The starting design is a 120-residue nanobody (VHH) directed at a HicA-family addiction module toxin from candidate-phylum bacteria.

Target sequence: MTDDLGWRELINLAGVCWFVIFEGGKHTKVKAKSGKFITTIPRHHKLDRNLVKGIIKQFRLFGCDC

Starting nanobody: QVKLQQSGGGLVQPGGSLRLSCAASESVSENYLMGWYRQAPGNQRELVATIFGRVLEFYADSVKGRFTISRDNAKNTVYLQMNNLEPGDTAVYYCNLRESPRGHEAEDYWGQGTQVTVSS

Predicted starting complex, target first:
């Protein structure tokens, strides 16, 4: 289910969840509007399924209805 | 400005099924979050289900295994199939769409609401 999600899709998801993104070269940082760090997203078109699951779990922990 | 038109709903007996529809008034970006929320009298609005793109679905624990969210991109429509309905599912159901162009704050759009009543 999550094995087709890459960097682009995850930053779009972070956006619809009102998170803030910061570019860091090879990785994108994701923070809550409060400034709290949520996770990083590697800049690849396709990401490992377990990594994606972990990122989604972090988004949910910070209030994303995803 | 996207407008969401809901349809479906109504009165059904326990164990019955209903299908809700929510059509967007115009094409929307393929990378948006759509979902269903519900609100019973005296309660706060609660999440029912969401779909992001075509692959990421999320369900409230109370509806897992009974409800299915889906979308038809050709019709700009999202559906909620509700099976094995229970009296606790009685609520006004709202469709939600959120989109966030890169670098811009997300915007919410809400449908008008559809009453679902589960009663013998």
């Amino acid at each position: 289910m999550t094995d087709d999600l890459g960097w682009r899709e995850l930053i779009n998801l972070a956006g619809v969840c009102w998170f803030v993104i910061f570019e860091g070269g090879k990785h994108t940082k994701v923070k809550a509007k409060s400034g709290k760090f949520i996770t990083t997203i590697p800049r690849h078109h396709k990401l490992d399924r377990n990594l994606v699951k972990g990122i989604i779990k972090q988004f949910r922990l910070f209030g994303c209805d995803c | 400005q996207v407008k969401l038109q809901q349809s479906g709903g109504g009165l059904v007996q326990p164990g019955g099924s209903l299908r809700l529809s929510c059509a967007a008034s115009e094409s929307v970006s393929e990378n948006y979050l759509m979902g269903w929320y519900r609100q019973a009298p005296g309660n706060q609005r609660e999440l029912v289900a969401t779909i992001f793109g075509r692959v990421l679905e999320f369900y409230a624990d109370s509806v897992k295994g009974r409800f299915t969210i889906s979308r038809d991109n050709a019709k700009n429509t999202v559906y909620l199939q509700m099976n094995n309905l229970e009296p606790g599912d009685t609520a006004v159901y709202y469709c939600n769409l959120r989109e966030s162009p890169r670098g811009h704050e997300a915007e919410d759009y809400w449908g008008q609401g559809t009453q679902v009543t589960v009663s013998s």

Residues are numbered sequentially along each chain, not by an antibody scheme. All structures and binding effects described here are computed, not measured in a laboratory.

The nanobody sits against a target helix, with Asn31 and Leu33 of CDR1 and Phe52 of CDR2 covering target Glu9, Asn12, Leu13 and Val16. Framework Tyr37 and Leu47 join CDR2 Thr50 around target Asp65, while Phe58 lies against target Arg60 and Cys66. CDR3 drapes over target Gly15, Val16 and Trp18, and its Arg98 and Glu105 form salt bridges with target Asp65 and Lys33, respectively. This design is the first baseline, the best so far against which each round is judged.

## Round 1: L33V/R98Y

The pair L33V/R98Y ranks far worse than the baseline, and the model cannot place the variant reliably. Valine shortens the CDR1 side chain that rested on target Val16, while tyrosine removes the CDR3 charge that paired with target Asp65. Either loss could be responsible.

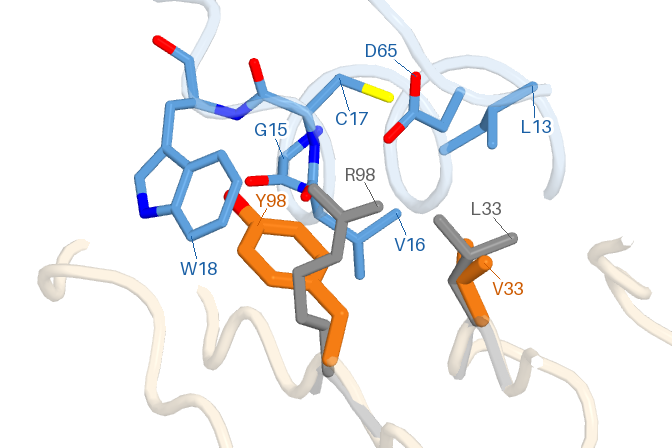
L33V/R98Y is laid onto the baseline pose near target Val16, Trp18 and Asp65, with old side chains gray, new ones orange and target residues blue. In every panel, a dashed line is a polar contact in that particular model; the discussion ignores those that don't recur across predictions.

## Round 2: L33Q/V55E

With L33Q/V55E, the nanobody is expected to be a much weaker binder. Its position on the target becomes uncertain. Glutamine brings a polar amide to the nonpolar contact with target Val16, and glutamate adds charge where CDR2 Val55 grazed target Met1 and Leu5. Both may be poor matches for hydrophobic surfaces.

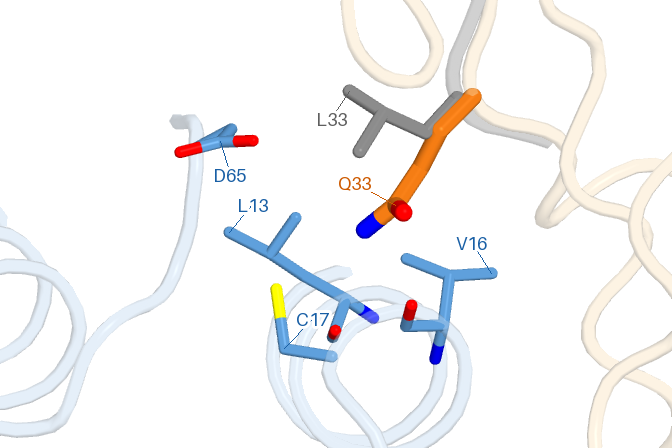
L33Q is overlaid on the baseline pose beside target Leu13 and Val16.

## Round 3: R98L

On its own, R98L is far inferior by the score. Arg98 lay against target Trp18 and paired with target Asp65, whereas the leucine variant has no dependable docking. Leucine keeps some hydrocarbon bulk, so the missing reach or charged tip probably matters.

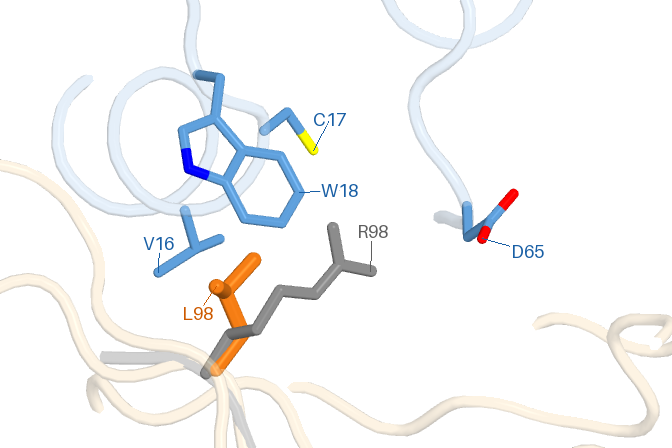
R98L is superimposed on the baseline pose near target Trp18 and Asp65.

## Round 4: F52R/F58S

Replacing two CDR2 residues, F52R/F58S, gives a design that ranks much worse. Phe52 covered target Glu9, Asn12 and Leu13, and Phe58 leaned on target Arg60 and Cys66. No credible complex emerges, plausibly because neither a flexible, charged arginine nor a small serine supplies the broad nonpolar face of a ring.

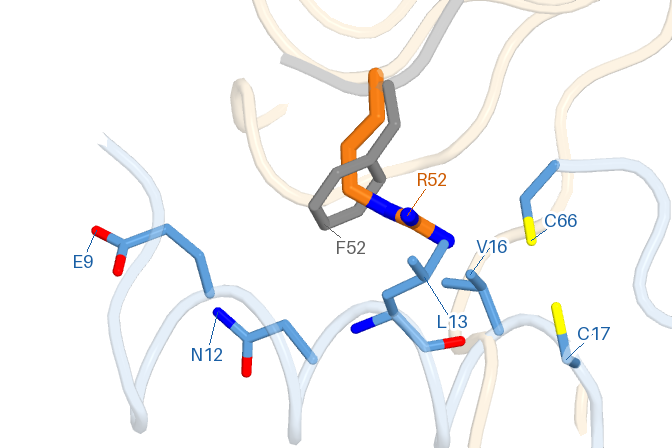
F52R is shown on the baseline pose with target Glu9, Asn12 and Leu13.

## Round 5: S100L

S100L ranks about level with the baseline and is not kept. In CDR3, Ser100 touched target Gly15 and Val16, while leucine rests only on Gly15. The position accepts a larger hydrophobic group, but the extra bulk appears to find nothing useful to fill.

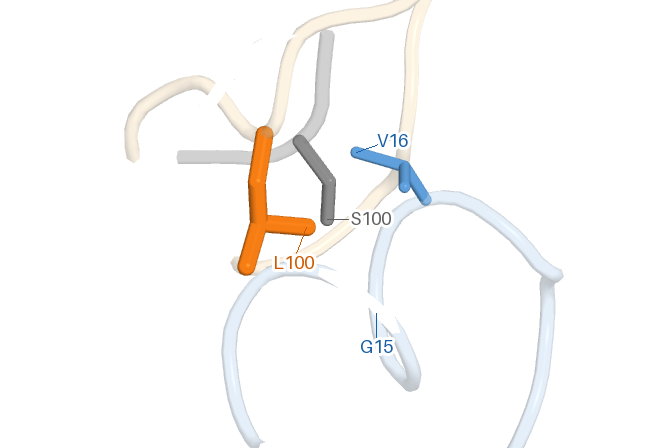
S100L is shown beside target Gly15 and Val16.

## Round 6: R98L/R102K

The combination R98L/R102K is expected to bind far more weakly. Once again no settled pose is found. Lysine retains the positive charge that CDR3 Arg102 held close to target Arg8, so it is unlikely to relieve any repulsion. Since R98L alone gives a similar drop, little can be concluded about R102K.

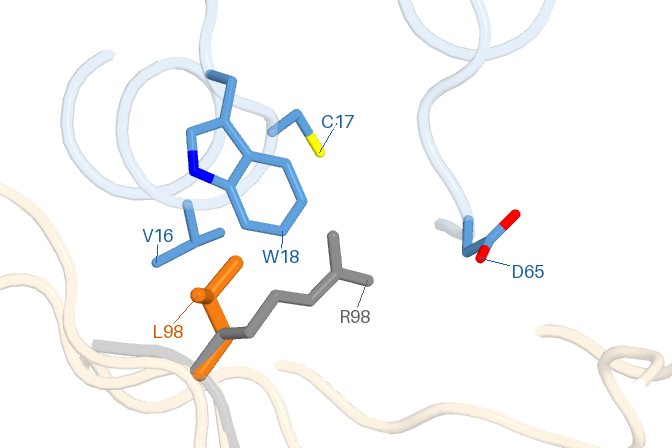
R98L is laid over the baseline pose near target Val16, Trp18 and Asp65.

## Round 7: T50M/F52Y

By the score, T50M/F52Y is greatly inferior. Thr50 hydrogen-bonded to the backbone of target Asp65, and methionine is longer and has no hydroxyl. Tyrosine preserves the ring at position 52 but adds a polar tip near target Leu13. Either could disturb the fit, though the predicted arrangement is too uncertain to tell.

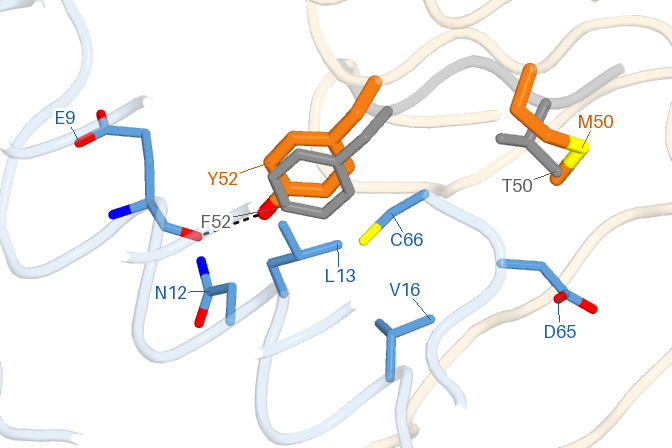
T50M/F52Y is shown with target Glu9, Asn12, Leu13 and Asp65.

## Round 8: L56S/R98P

The L56S/R98P variant ranks far below the baseline. It lacks a trustworthy binding mode. Serine shrinks CDR2 Leu56, which only brushed target Leu13, Ile56, Arg60 and Cys66. Proline removes the long side chain at position 98 and constrains the backbone, which might also reshape CDR3.

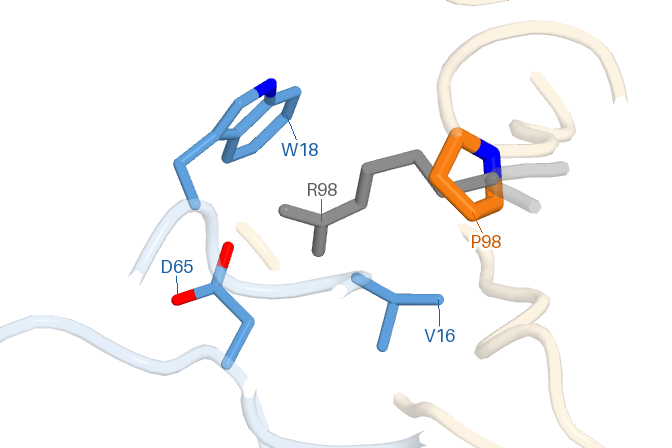
R98P is overlaid on the baseline pose near target Trp18 and Asp65.

## Round 9: L56V/R98K

L56V/R98K yields what is expected to be a much weaker binder, with no well-defined placement. Lysine keeps the positive charge but lacks arginine's flat guanidinium group, which can lie against a ring such as target Trp18 and donate hydrogen bonds. Charge alone may be insufficient, although shortening the binder's Leu56 could also contribute.

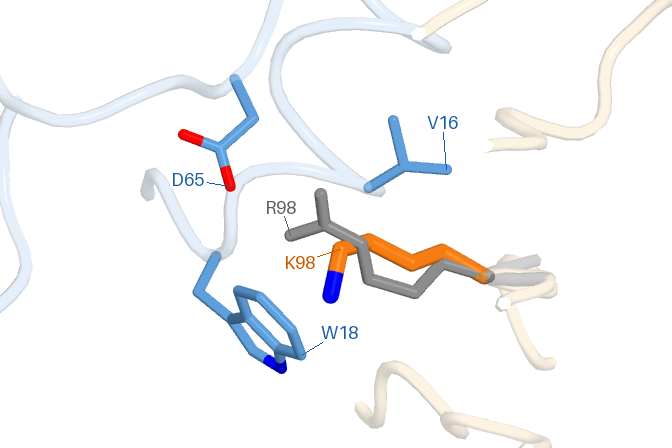
R98K is superimposed on the baseline pose beside target Trp18 and Asp65.

## Round 10: R98E

The single replacement R98E ranks far worse. The model again fails to settle on a complex. Glutamate would face target Asp65 with a like charge, but neutral and positive replacements have also fared badly. The common thread seems to be the loss of arginine's particular shape and chemistry.

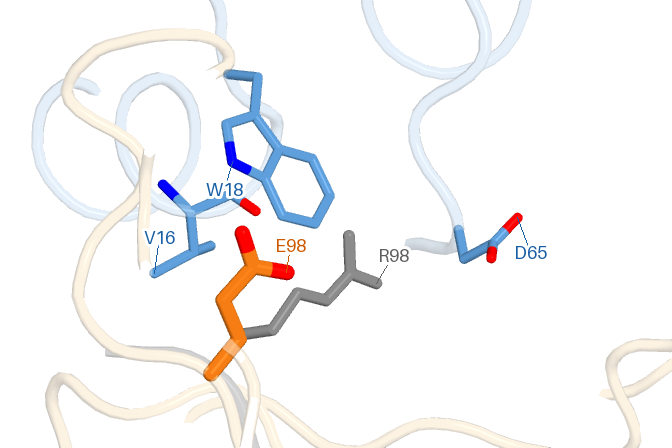
R98E is shown on the baseline pose with target Val16, Trp18 and Asp65.

## Round 11: L33W/S100A

For L33W/S100A, the result is far inferior by the score, and the docking is unreliable. Tryptophan may crowd target Val16 where Leu33 fitted, while alanine merely removes the hydroxyl of Ser100. Position 100 has already tolerated leucine, so suspicion falls on position 33 without proof.

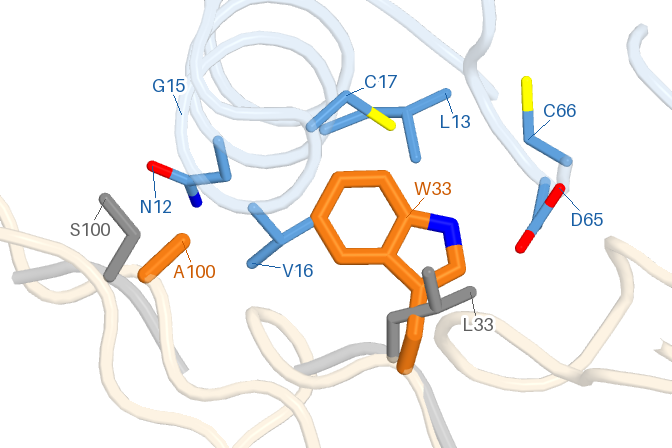
L33W/S100A is laid onto the baseline pose near target Leu13, Gly15 and Val16.

## Round 12: E30N/N31G

In CDR1, E30N/N31G ranks better and becomes the baseline. Neither glutamate nor asparagine at position 30 makes a consistent contact here. Asn31 pressed against target Asn12, whereas glycine only skims Asn12 and Val16.

Target Asp65 gains a contact with the binder's Phe58 but loses its packing with Tyr37 and its salt bridge with Arg98, so that ion pair is evidently dispensable in this background. These contacts do not readily explain the gain. A more flexible loop, or one with less negative charge, may settle more easily.

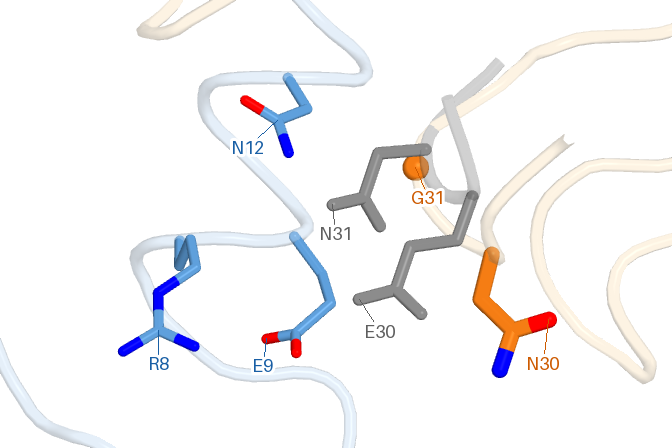
E30N/N31G is shown near target Arg8, Glu9 and Asn12.

## Round 13: E99T

With E99T, the design is expected to be a stronger binder, and it is carried forward. Glu99 in CDR3 made only a glancing contact with target Val16, but threonine hydrogen-bonds to target Asn12. Elsewhere, Leu33 now reaches target Cys66 and Leu56 meets target Lys53. A short, neutral, polar side chain seems to suit this edge of the helix better than a long acidic one.

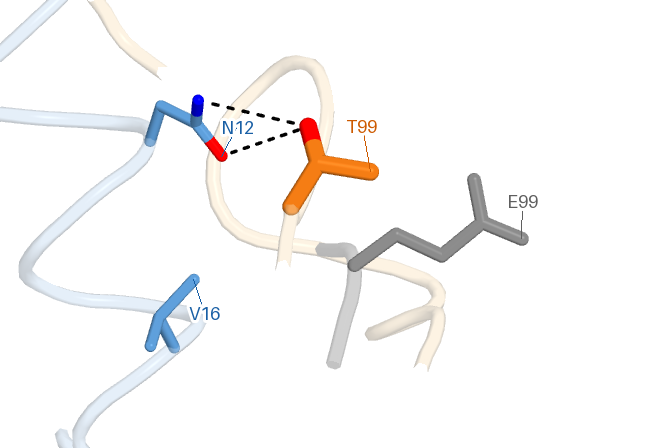
E99T is shown with target Asn12 and Val16.

## Round 14: G103Y

G103Y proves inferior by the score and is dropped. Gly103 in CDR3 lightly touched target Ile11, Gly15 and Ile21. Tyrosine sits against Ile21, but the hydrogen bond from Thr50 to the backbone of target Asp65 disappears. The ring may gain its local contact at the cost of the fit elsewhere.

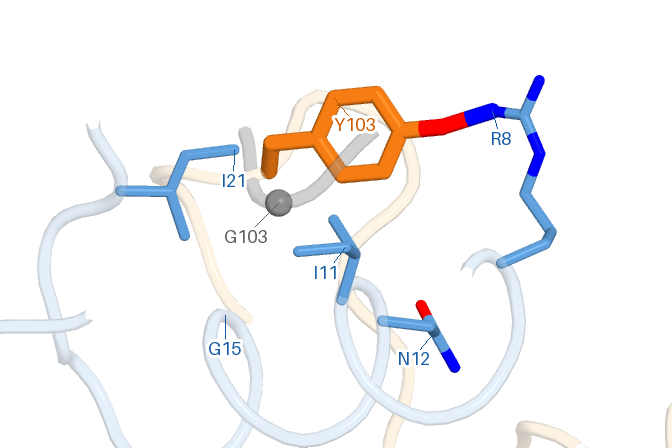
G103Y is shown beside target Ile11, Gly15 and Ile21.

## Round 15: R54S/S100W

The pair R54S/S100W ranks worse, leaving the baseline unchanged. In CDR2, Arg54 lay against target Met1, whereas serine hydrogen-bonds to target Asp3. Tryptophan spreads over target Ile11, Asn12, Gly15, Val16 and Ile21 but lacks the backbone hydrogen bond that Ser100 now makes to Asn12.

The pose shifts. Tyr37 and Thr50 gain contacts with target Asp65, as does Arg98 with target Trp18. However, Gly31 loses a backbone hydrogen bond to target Asn12, Leu33 leaves target Cys66, and Phe52 leaves target Leu5. The bulky indole may push the nanobody off its seat, though R54S could share responsibility.

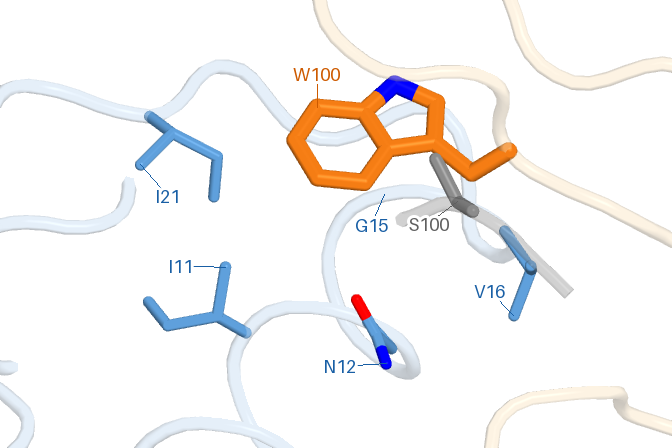
S100W is shown among target Ile11, Asn12, Gly15, Val16 and Ile21.

## Round 16: V55Y/S100A

V55Y/S100A is superior by the score and replaces the baseline. Val55 only brushed target Asp3 and Arg49, whereas tyrosine lies against target Leu5, Arg49 and Lys53. Neighboring Leu56 gives up its own contact with Lys53. Alanine at position 100 retains the backbone hydrogen bond to target Asn12 and the fit against Gly15 and Val16.

An aromatic ring suits both leucine and the hydrocarbon stems of arginine and lysine. Tyr55 is therefore the likelier source of the gain, although it is not tested alone.

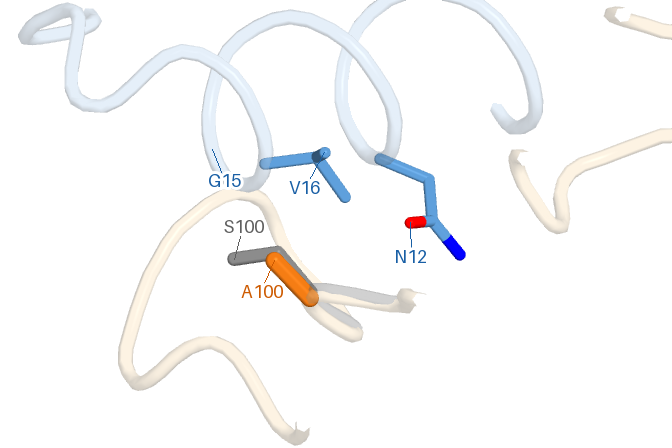
S100A is shown with target Asn12, Gly15 and Val16.

## The resulting design

The best design overall carries E30N/N31G/V55Y/E99T/S100A. It ranks far better than the start, and its interface is predicted with confidence.

Final nanobody: QVKLQQSGGGLVQPGGSLRLSCAASESVSNGYLMGWYRQAPGNQRELVATIFGRYLEFYADSVKGRFTISRDNAKNTVYLQMNNLEPGDTAVYYCNLRTAPRGHEAEDYWGQGTQVTVSS

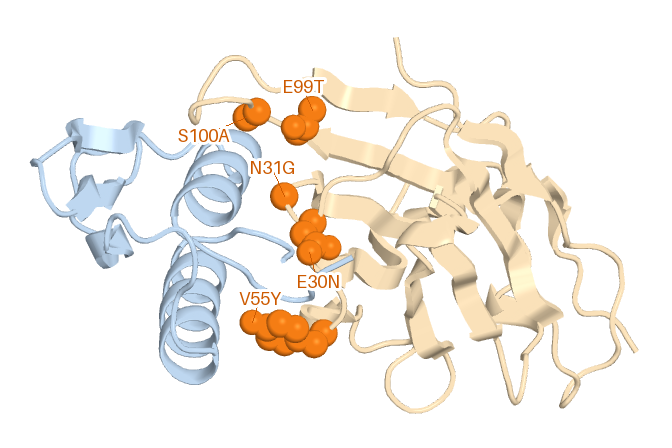
The whole final complex shows the target in pale blue, the binder in pale orange and side chains that differ from the start as orange spheres.

## What the target favors

The predictions favor hydrophobic cover across the target's helices. Leu33 meets target Leu13, Val16 and Cys66, Phe52 spans target Leu5, Glu9, Leu10, Leu13 and Ile56, and Phe58 lies against target Arg60, Asp65 and Cys66. Every variant altering these binder positions ranks far worse, though always with a second replacement present. An aromatic residue at position 55 extends the cover to target Arg49 and Lys53. Arginine is preferred at position 98, even though it ends up against target Val16 without its original salt bridge.

Polar contacts border this core, with Thr50 bonding to the backbone of target Asp65, Asn30 to the backbone of target Thr2, and Arg54 pairing with target Asp3. Near target Asn12, the predictions favor compact residues: glycine at 31, threonine at 99 and a small side chain at 100 whose backbone can bond to the target. They argue against replacing Arg98, making the hydrophobic core polar, or adding large rings at positions 100 and 103, where new local contacts come with losses elsewhere.